Interviewer: The target is an inhibitor of trypsin and Hageman factor-like protein from Mesangiospermae.

Target sequence: MRRDEGRCLGKNEWPEVVGMDGDEAVEKIERENHRVNAIVVPEGSLVPMNFKCTRVWVWVDKEGKVFRVPKIG

Starting nanobody, numbered sequentially along the chain: EVQLLESGGGEVQPGGSLRLSCAASGFTFSDNLMSWYRQAPGKQREWVSTILEDGRTYYAESVKGRFTISRDNAKNTLYLQMSSLRAEDTAVYYCATVESSSIGGLLLLRLYWGQGTLVTVKP

Structure prediction before any mutation:
């Protein structure tokens, strides 16, 4: 039986960026964990639910501000 | 259906205090982060503060040390205690939460907020 638990290296969540501009949040996230690509996603978009250690969704409201804690996934 | 109803706004002198409340229904309150936003006339809506489901709190720099966000999960109510109010705090204040759903294995997030409550800090 395969145990693929998706354990990821480095910082894995950024609660401190809530309310920040999405672009500023992306810069901070990628600076603090070089293994991830942070991708800005507008509210109301559909995104895959599969888990990836190299991806951080940065959900932004209509003003471009982060509205939930970005996390690896 | 998600419903958020803000109250407690009003007029106050500089340096004064107000406590805002947000009654919530239509979702599992204790499982969701809650936020306050505000919008001054002619400006974009700006984030004020967030409280996570586990109780961690975060504040915009402009309100740090003056505003305190809190929640009462038994009453499904979010609060914002505002003190040392300034003229630039004049705005309509909105309670907000994030709703998630799954459509065909894809994730969708939406931000919900209420009608707002007006806070006026007199010059």
């Amino acid at each position: 039986m395969r145990r693929d638990e998706g354990r990821c290296l480095g910082k894995n969540e950024w609660p401190e960026v809530v309310g920040m501009d999405g672009d500023e949040a992306v810069e901070k996230i990628e600076r603090e964990n070089h293994r991830v690509n942070a991708i800005v996603v507008p509210e109301g978009s559909l995104v895959p639910m599969n888990f990836k250690c190299t991806r951080v969704w940065v959900w932004v409201d209509k003003e471009g501000k982060v509205f939930r804690v970005p996390k690896i996934g | 259906e998600v419903q958020l109803l803000e109250s407690g706004g009003g007029e106050v002198q500089p340096g004064g205090s107000l406590r805002l409340s947000c009654a919530a229904s239509g979702f599992t309150f204790s499982d969701n982060l809650m936020s306050w936003y505000r919008q001054a006339p002619g400006k974009q809506r700006e984030w004020v503060s967030t409280i996570l489901e586990d109780g961690r709190t975060y504040y915009a720099e402009s309100v740090k040390g003056r505003f305190t966000i809190s929640r009462d999960n038994a009453k499904n109510t979010l609060y914002l205690q505002m003190s040392s109010l300034r003229a630039e705090d004049t705005a309509v204040y909105y309670c907000a939460t994030v709703e998630s759903s799954s459509i065909g294995g894809l994730l969708l997030l939406r931000l919900y907020w209420g009608q707002g409550t007006l806070v006026t800090v007199k010059p």

Designer: Every structure and change in binding here is computed, not measured.

Interviewer: Binder L109, in CDR3, rests against target W59, F67 and R68 and makes a backbone hydrogen bond with G44. Is L109G better, worse or a tie?

Designer: Worse, by prediction. The mutant has no reliable bound structure, perhaps because glycine removes a hydrophobic anchor and loosens the loop.

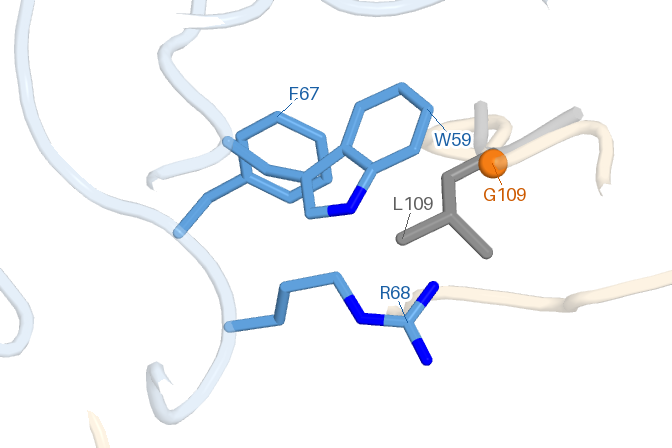
L109G is shown near target W59, F67 and R68, with the old side chain gray, the new residue orange and the target blue. These views use one predicted model apiece and draw its polar contacts as dashes; the description keeps to bonds found in a majority of the models.

Interviewer: Binder T50, in CDR2, only grazes target V18. Which way does T50V push binding?

Designer: Predicted binding stays about put. Valine finds no lasting contact, suggesting a peripheral position.

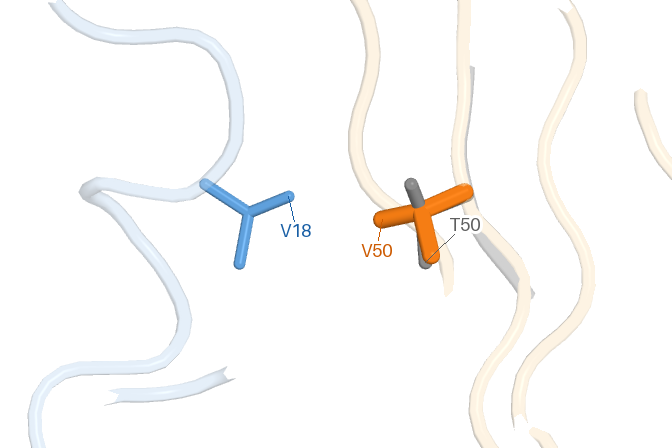
T50V is shown beside target V18.

Interviewer: Binder G105, in CDR3, just brushes target M49. Your verdict on G105A: tighter, looser or the same?

Designer: About the same, as modelled. A backbone hydrogen bond with target M49 appears without evident benefit, and the starting design remains the incumbent.

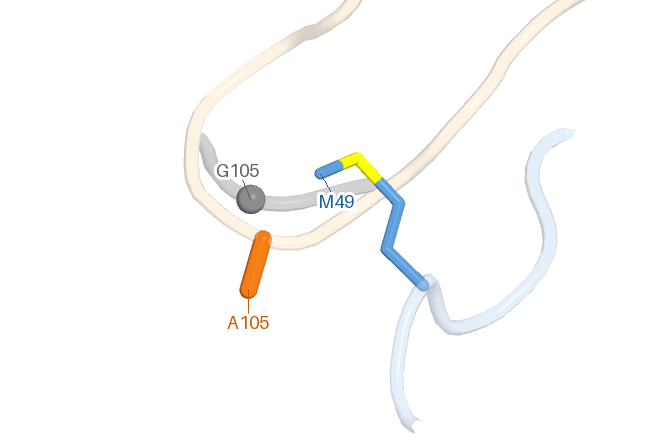
G105A is shown beside target M49.

Interviewer: Binder L52, in CDR2, touches target V69. Binder L107, in CDR3, contacts target V47, M49 and W59, with a backbone hydrogen bond to V47. Will L52E plus L107A engage the target more strongly?

Designer: Yes, more strongly in the prediction, and this mutant becomes the incumbent. E52 forms a salt bridge with target K71, while A107 keeps the backbone bond and the M49 contact. Binder Y58 now reaches target V69, though binder R56 sits near the like-charged K71. The salt bridge may explain the gain, but neither substitution is tested alone.

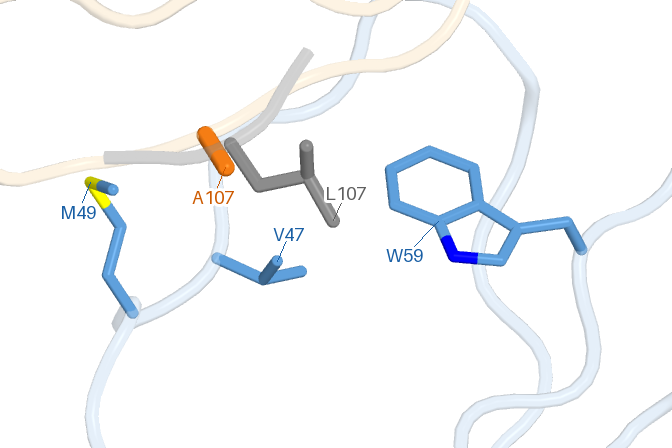
L107A is shown with target V47, M49 and W59.

Interviewer: Binder L108, in CDR3, lies against target G44 and L46. What happens with L108R?

Designer: Predicted binding increases, so R108 joins the incumbent. It touches the same residues, leaving the gain unexplained by contacts. Arginine's long stem may preserve the packing while its charged tip suits the surrounding water.

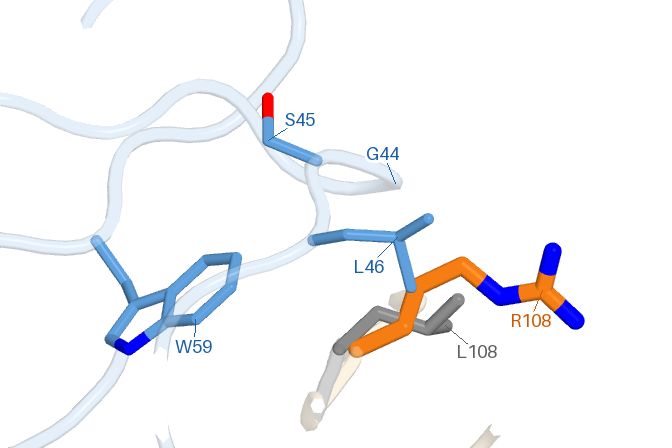
L108R is shown with target G44, S45, L46 and W59.

Interviewer: Binder V98, in CDR3, touches target F67, while binder L109 meets W59, F67 and R68. Is V98I with L109I neutral?

Designer: No, it is predicted to be highly detrimental. Target R68 now contacts binder I98 instead of position 109, and binder A107 loses target M49. The reshaped side chains may seat the loop less well.

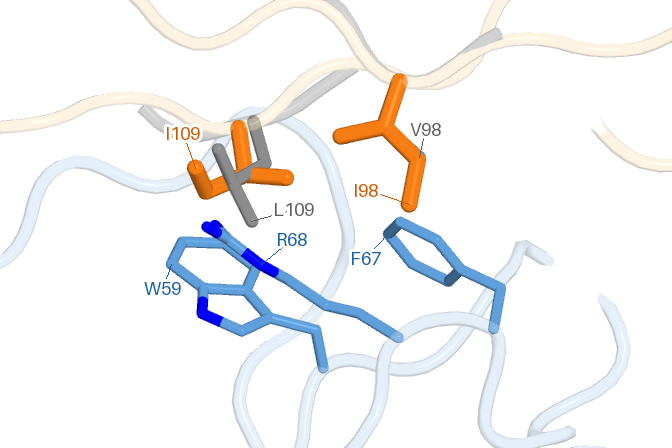
L109I and V98I are shown with target W59, F67 and R68.

Interviewer: Binder E52 pairs with target K71, and binder L106, in CDR3, lies on target L46 and V47. Is E52A with L106M better, worse or a tie?

Designer: Worse, as computed. A52 has no stable partner, while M106 keeps both contacts and adds target P48. Losing the salt bridge is a plausible cause, though methionine could share the blame.

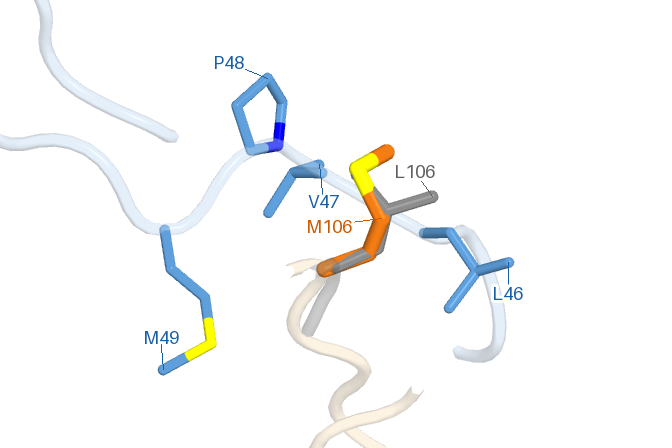
L106M is shown with target L46, V47, P48 and M49.

Interviewer: Binder L111, in CDR3, touches target F67, and its backbone hydrogen-bonds to target E43. In which direction does L111I move binding?

Designer: Upward, in the prediction, and I111 is carried forward. Both contacts persist, so they don't explain the gain. Isoleucine's branching may simply fit better against the aromatic ring.

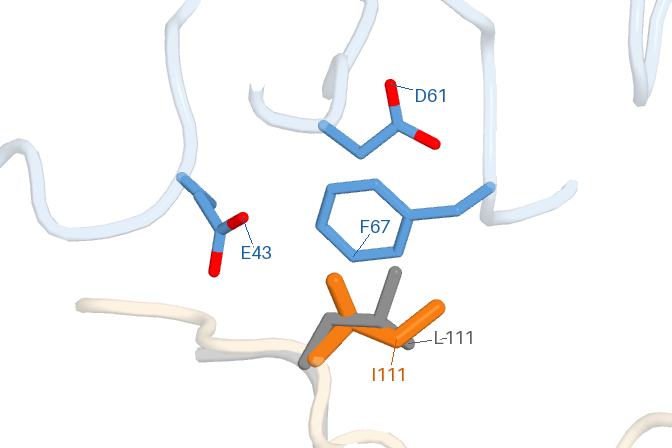
L111I is shown with target E43, D61 and F67.

Interviewer: In this incumbent, binder L109 still sits against target W59, F67 and R68. Is L109G tighter, looser or the same here?

Designer: Far looser, as modelled. Glycine keeps the backbone bond to target G44 but loses the side-chain packing, while binder I103 gains contact with target L46. The backbone bond apparently cannot make up for the missing leucine.

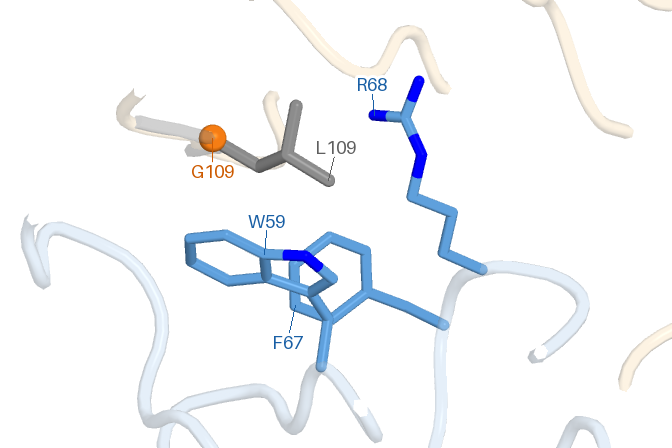
L109G is shown with target W59, F67 and R68.

Interviewer: Binder Y58, in CDR2, contacts target P15 and V69. Will Y58I strengthen engagement?

Designer: No, predicted binding is about as strong, so the incumbent stays. I58 touches target V18 instead, and binder framework residue W47 gains target G19. Binder E52 loses its salt bridge, and binder R110 loses target G44. These gains and losses may cancel.

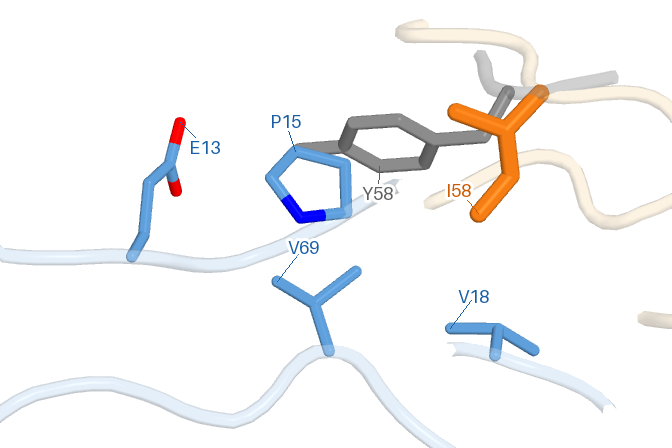
Y58I is shown with target E13, P15, V18 and V69.

Interviewer: Binder L106 covers target L46 and V47. Suppose L106K goes in: what happens to binding?

Designer: It is expected to decrease sharply. No dependable pose emerges, but a likely reason is the cost of placing a charge on that hydrophobic patch.

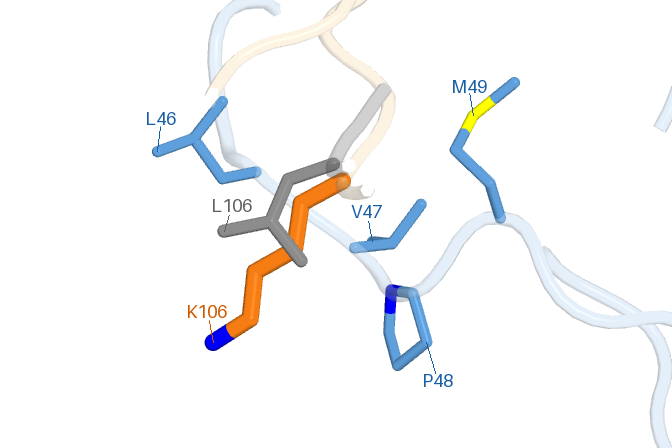
L106K is shown with target L46, V47, P48 and M49.

Interviewer: Binder L109 and I111 both lean on target F67. Is L109F with I111S a neutral change?

Designer: No, the computed effect is severely detrimental. The binder cannot be placed with confidence, so its contacts are unknown. Phenylalanine may crowd the site while serine removes hydrophobic surface.

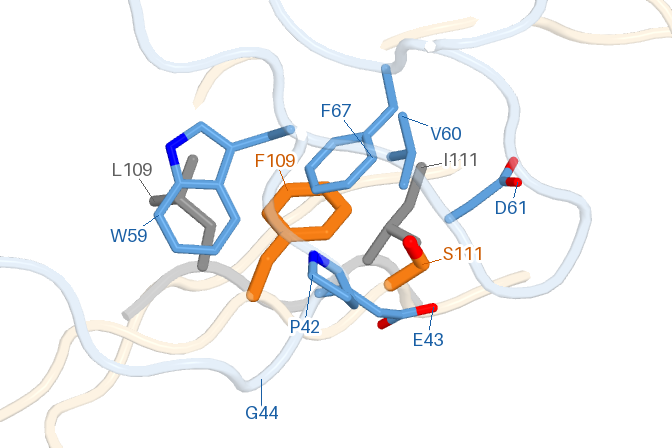
L109F and I111S, laid onto the earlier design's pose, are shown near target E43, G44, W59 and F67.

Interviewer: Take binder L109 alone, against target W59, F67 and R68. How would you tag L109V: better, worse or tie?

Designer: Worse, by prediction. Valine retains those partners and the backbone bond, and binder S100 gains a hydrogen bond to target R68, but binder A107 loses target M49. The shorter side chain may fill the site less well.

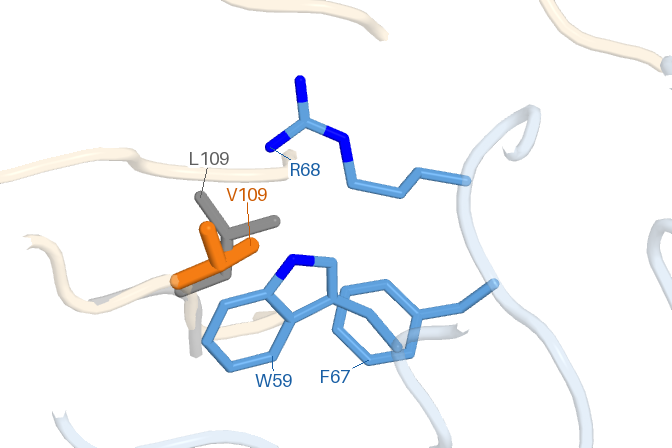
L109V is shown with target W59, F67 and R68.

Interviewer: Binder V98 and L109 share target F67. Which way does V98N with L109F push binding?

Designer: Steeply downward, as modelled. The binder shifts position: N98 has no steady partner, F109 only skims target S45, and binder R56 loses its salt bridge with target E13. Added polarity and bulk together may dislodge the loop from F67.

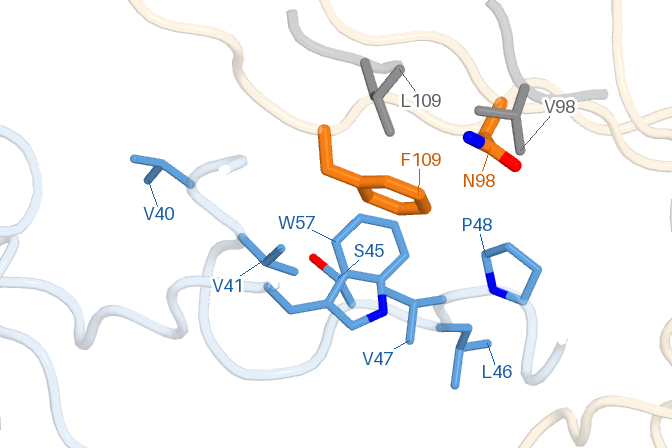
L109F and V98N are shown near target S45, L46, V47 and W57, with the old binder laid onto the new pose.

Interviewer: Binder L106 touches target L46 and V47, and binder I111 touches target F67. Your verdict on L106F with I111S?

Designer: Much looser, in the prediction. F106 adds target P48, S111 keeps its contacts and adds a hydrogen bond to target E43, and binder R108 bonds to target G44's backbone. However, binder L109 loses F67 and binder R110 loses G44. Poorer packing may outweigh the new bonds, though neither substitution can be singled out.

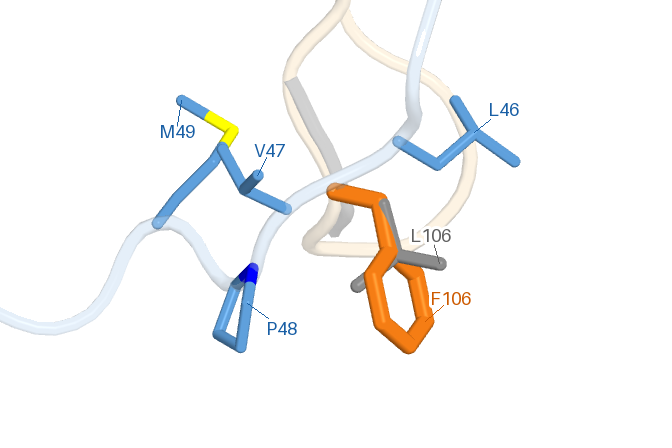
L106F is shown with target L46, V47, P48 and M49.

Interviewer: With binder L109 nestled against target W59, F67 and R68, will L109I alone engage more strongly?

Designer: No, far less strongly, as computed. Isoleucine keeps the same partners, but binder A107 loses target M49 while binder I103 gains target L46. As with valine, branching next to the backbone may distort the loop. This substitution could account for the earlier loss alongside V98I.

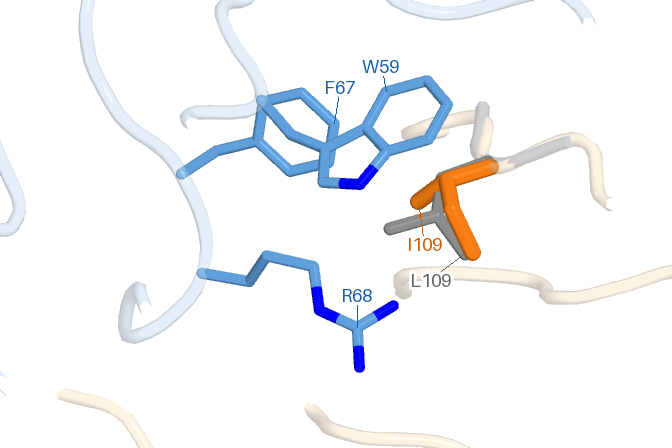
L109I is shown with target W59, F67 and R68.

Interviewer: Binder V98 rests on target F67. What happens if V98P is introduced?

Designer: Predicted binding decreases greatly. Proline still touches F67, but binder A107 loses target M49. Proline's rigid ring and missing backbone NH may alter how CDR3 leaves the framework.

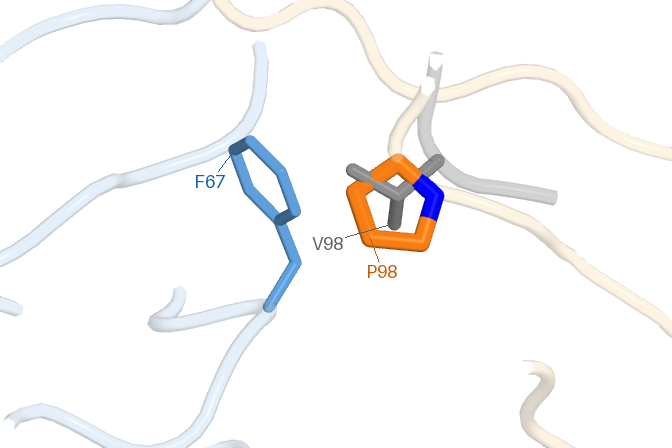
V98P is shown beside target F67.

Interviewer: Which design comes out best overall?

Designer: The incumbent carrying L52E, L107A, L108R and L111I. It is predicted to bind far better than the start, with a confidently modelled interface.

Final sequence: EVQLLESGGGEVQPGGSLRLSCAASGFTFSDNLMSWYRQAPGKQREWVSTIEEDGRTYYAESVKGRFTISRDNAKNTLYLQMSSLRAEDTAVYYCATVESSSIGGLARLRIYWGQGTLVTVKP

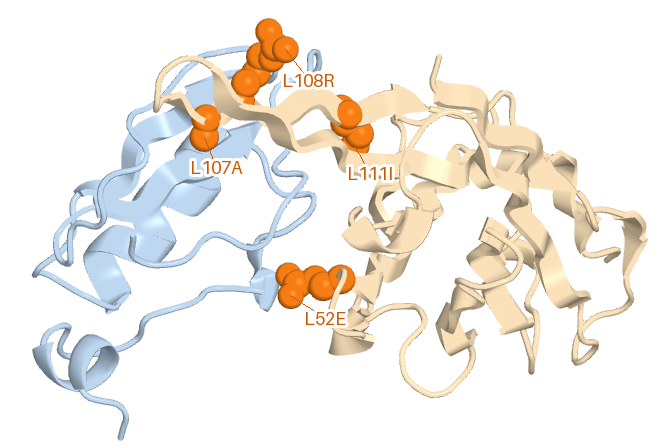
The final complex is shown with the target pale blue, the binder pale orange and side chains that differ from the start as orange spheres.

Interviewer: What does this target want from a binder?

Designer: The predictions favor a CDR3 that combines backbone hydrogen bonds with closely fitted hydrophobic side chains. Binder positions 107, 109 and 111 bond to target V47, G44 and E43, respectively. Around target F67, the preferred binder residues are valine at 98, isoleucine at 111 and especially leucine at 109. Binder L106 suits the patch at target L46 and V47, and arginine is favored at 108.

In CDR2, binder E52 and R56 pair with target K71 and E13, although E52's modelled gain comes together with alanine at 107. The substitutions at binder positions 50, 58 and 105 make little predicted difference.

The predictions argue against glycine, valine or isoleucine at 109, lysine at 106 and proline at 98. Phenylalanine at 109 and serine at 111 also fare badly, though they appear only in double mutants. Side-chain shape seems to matter more here than simply adding contacts.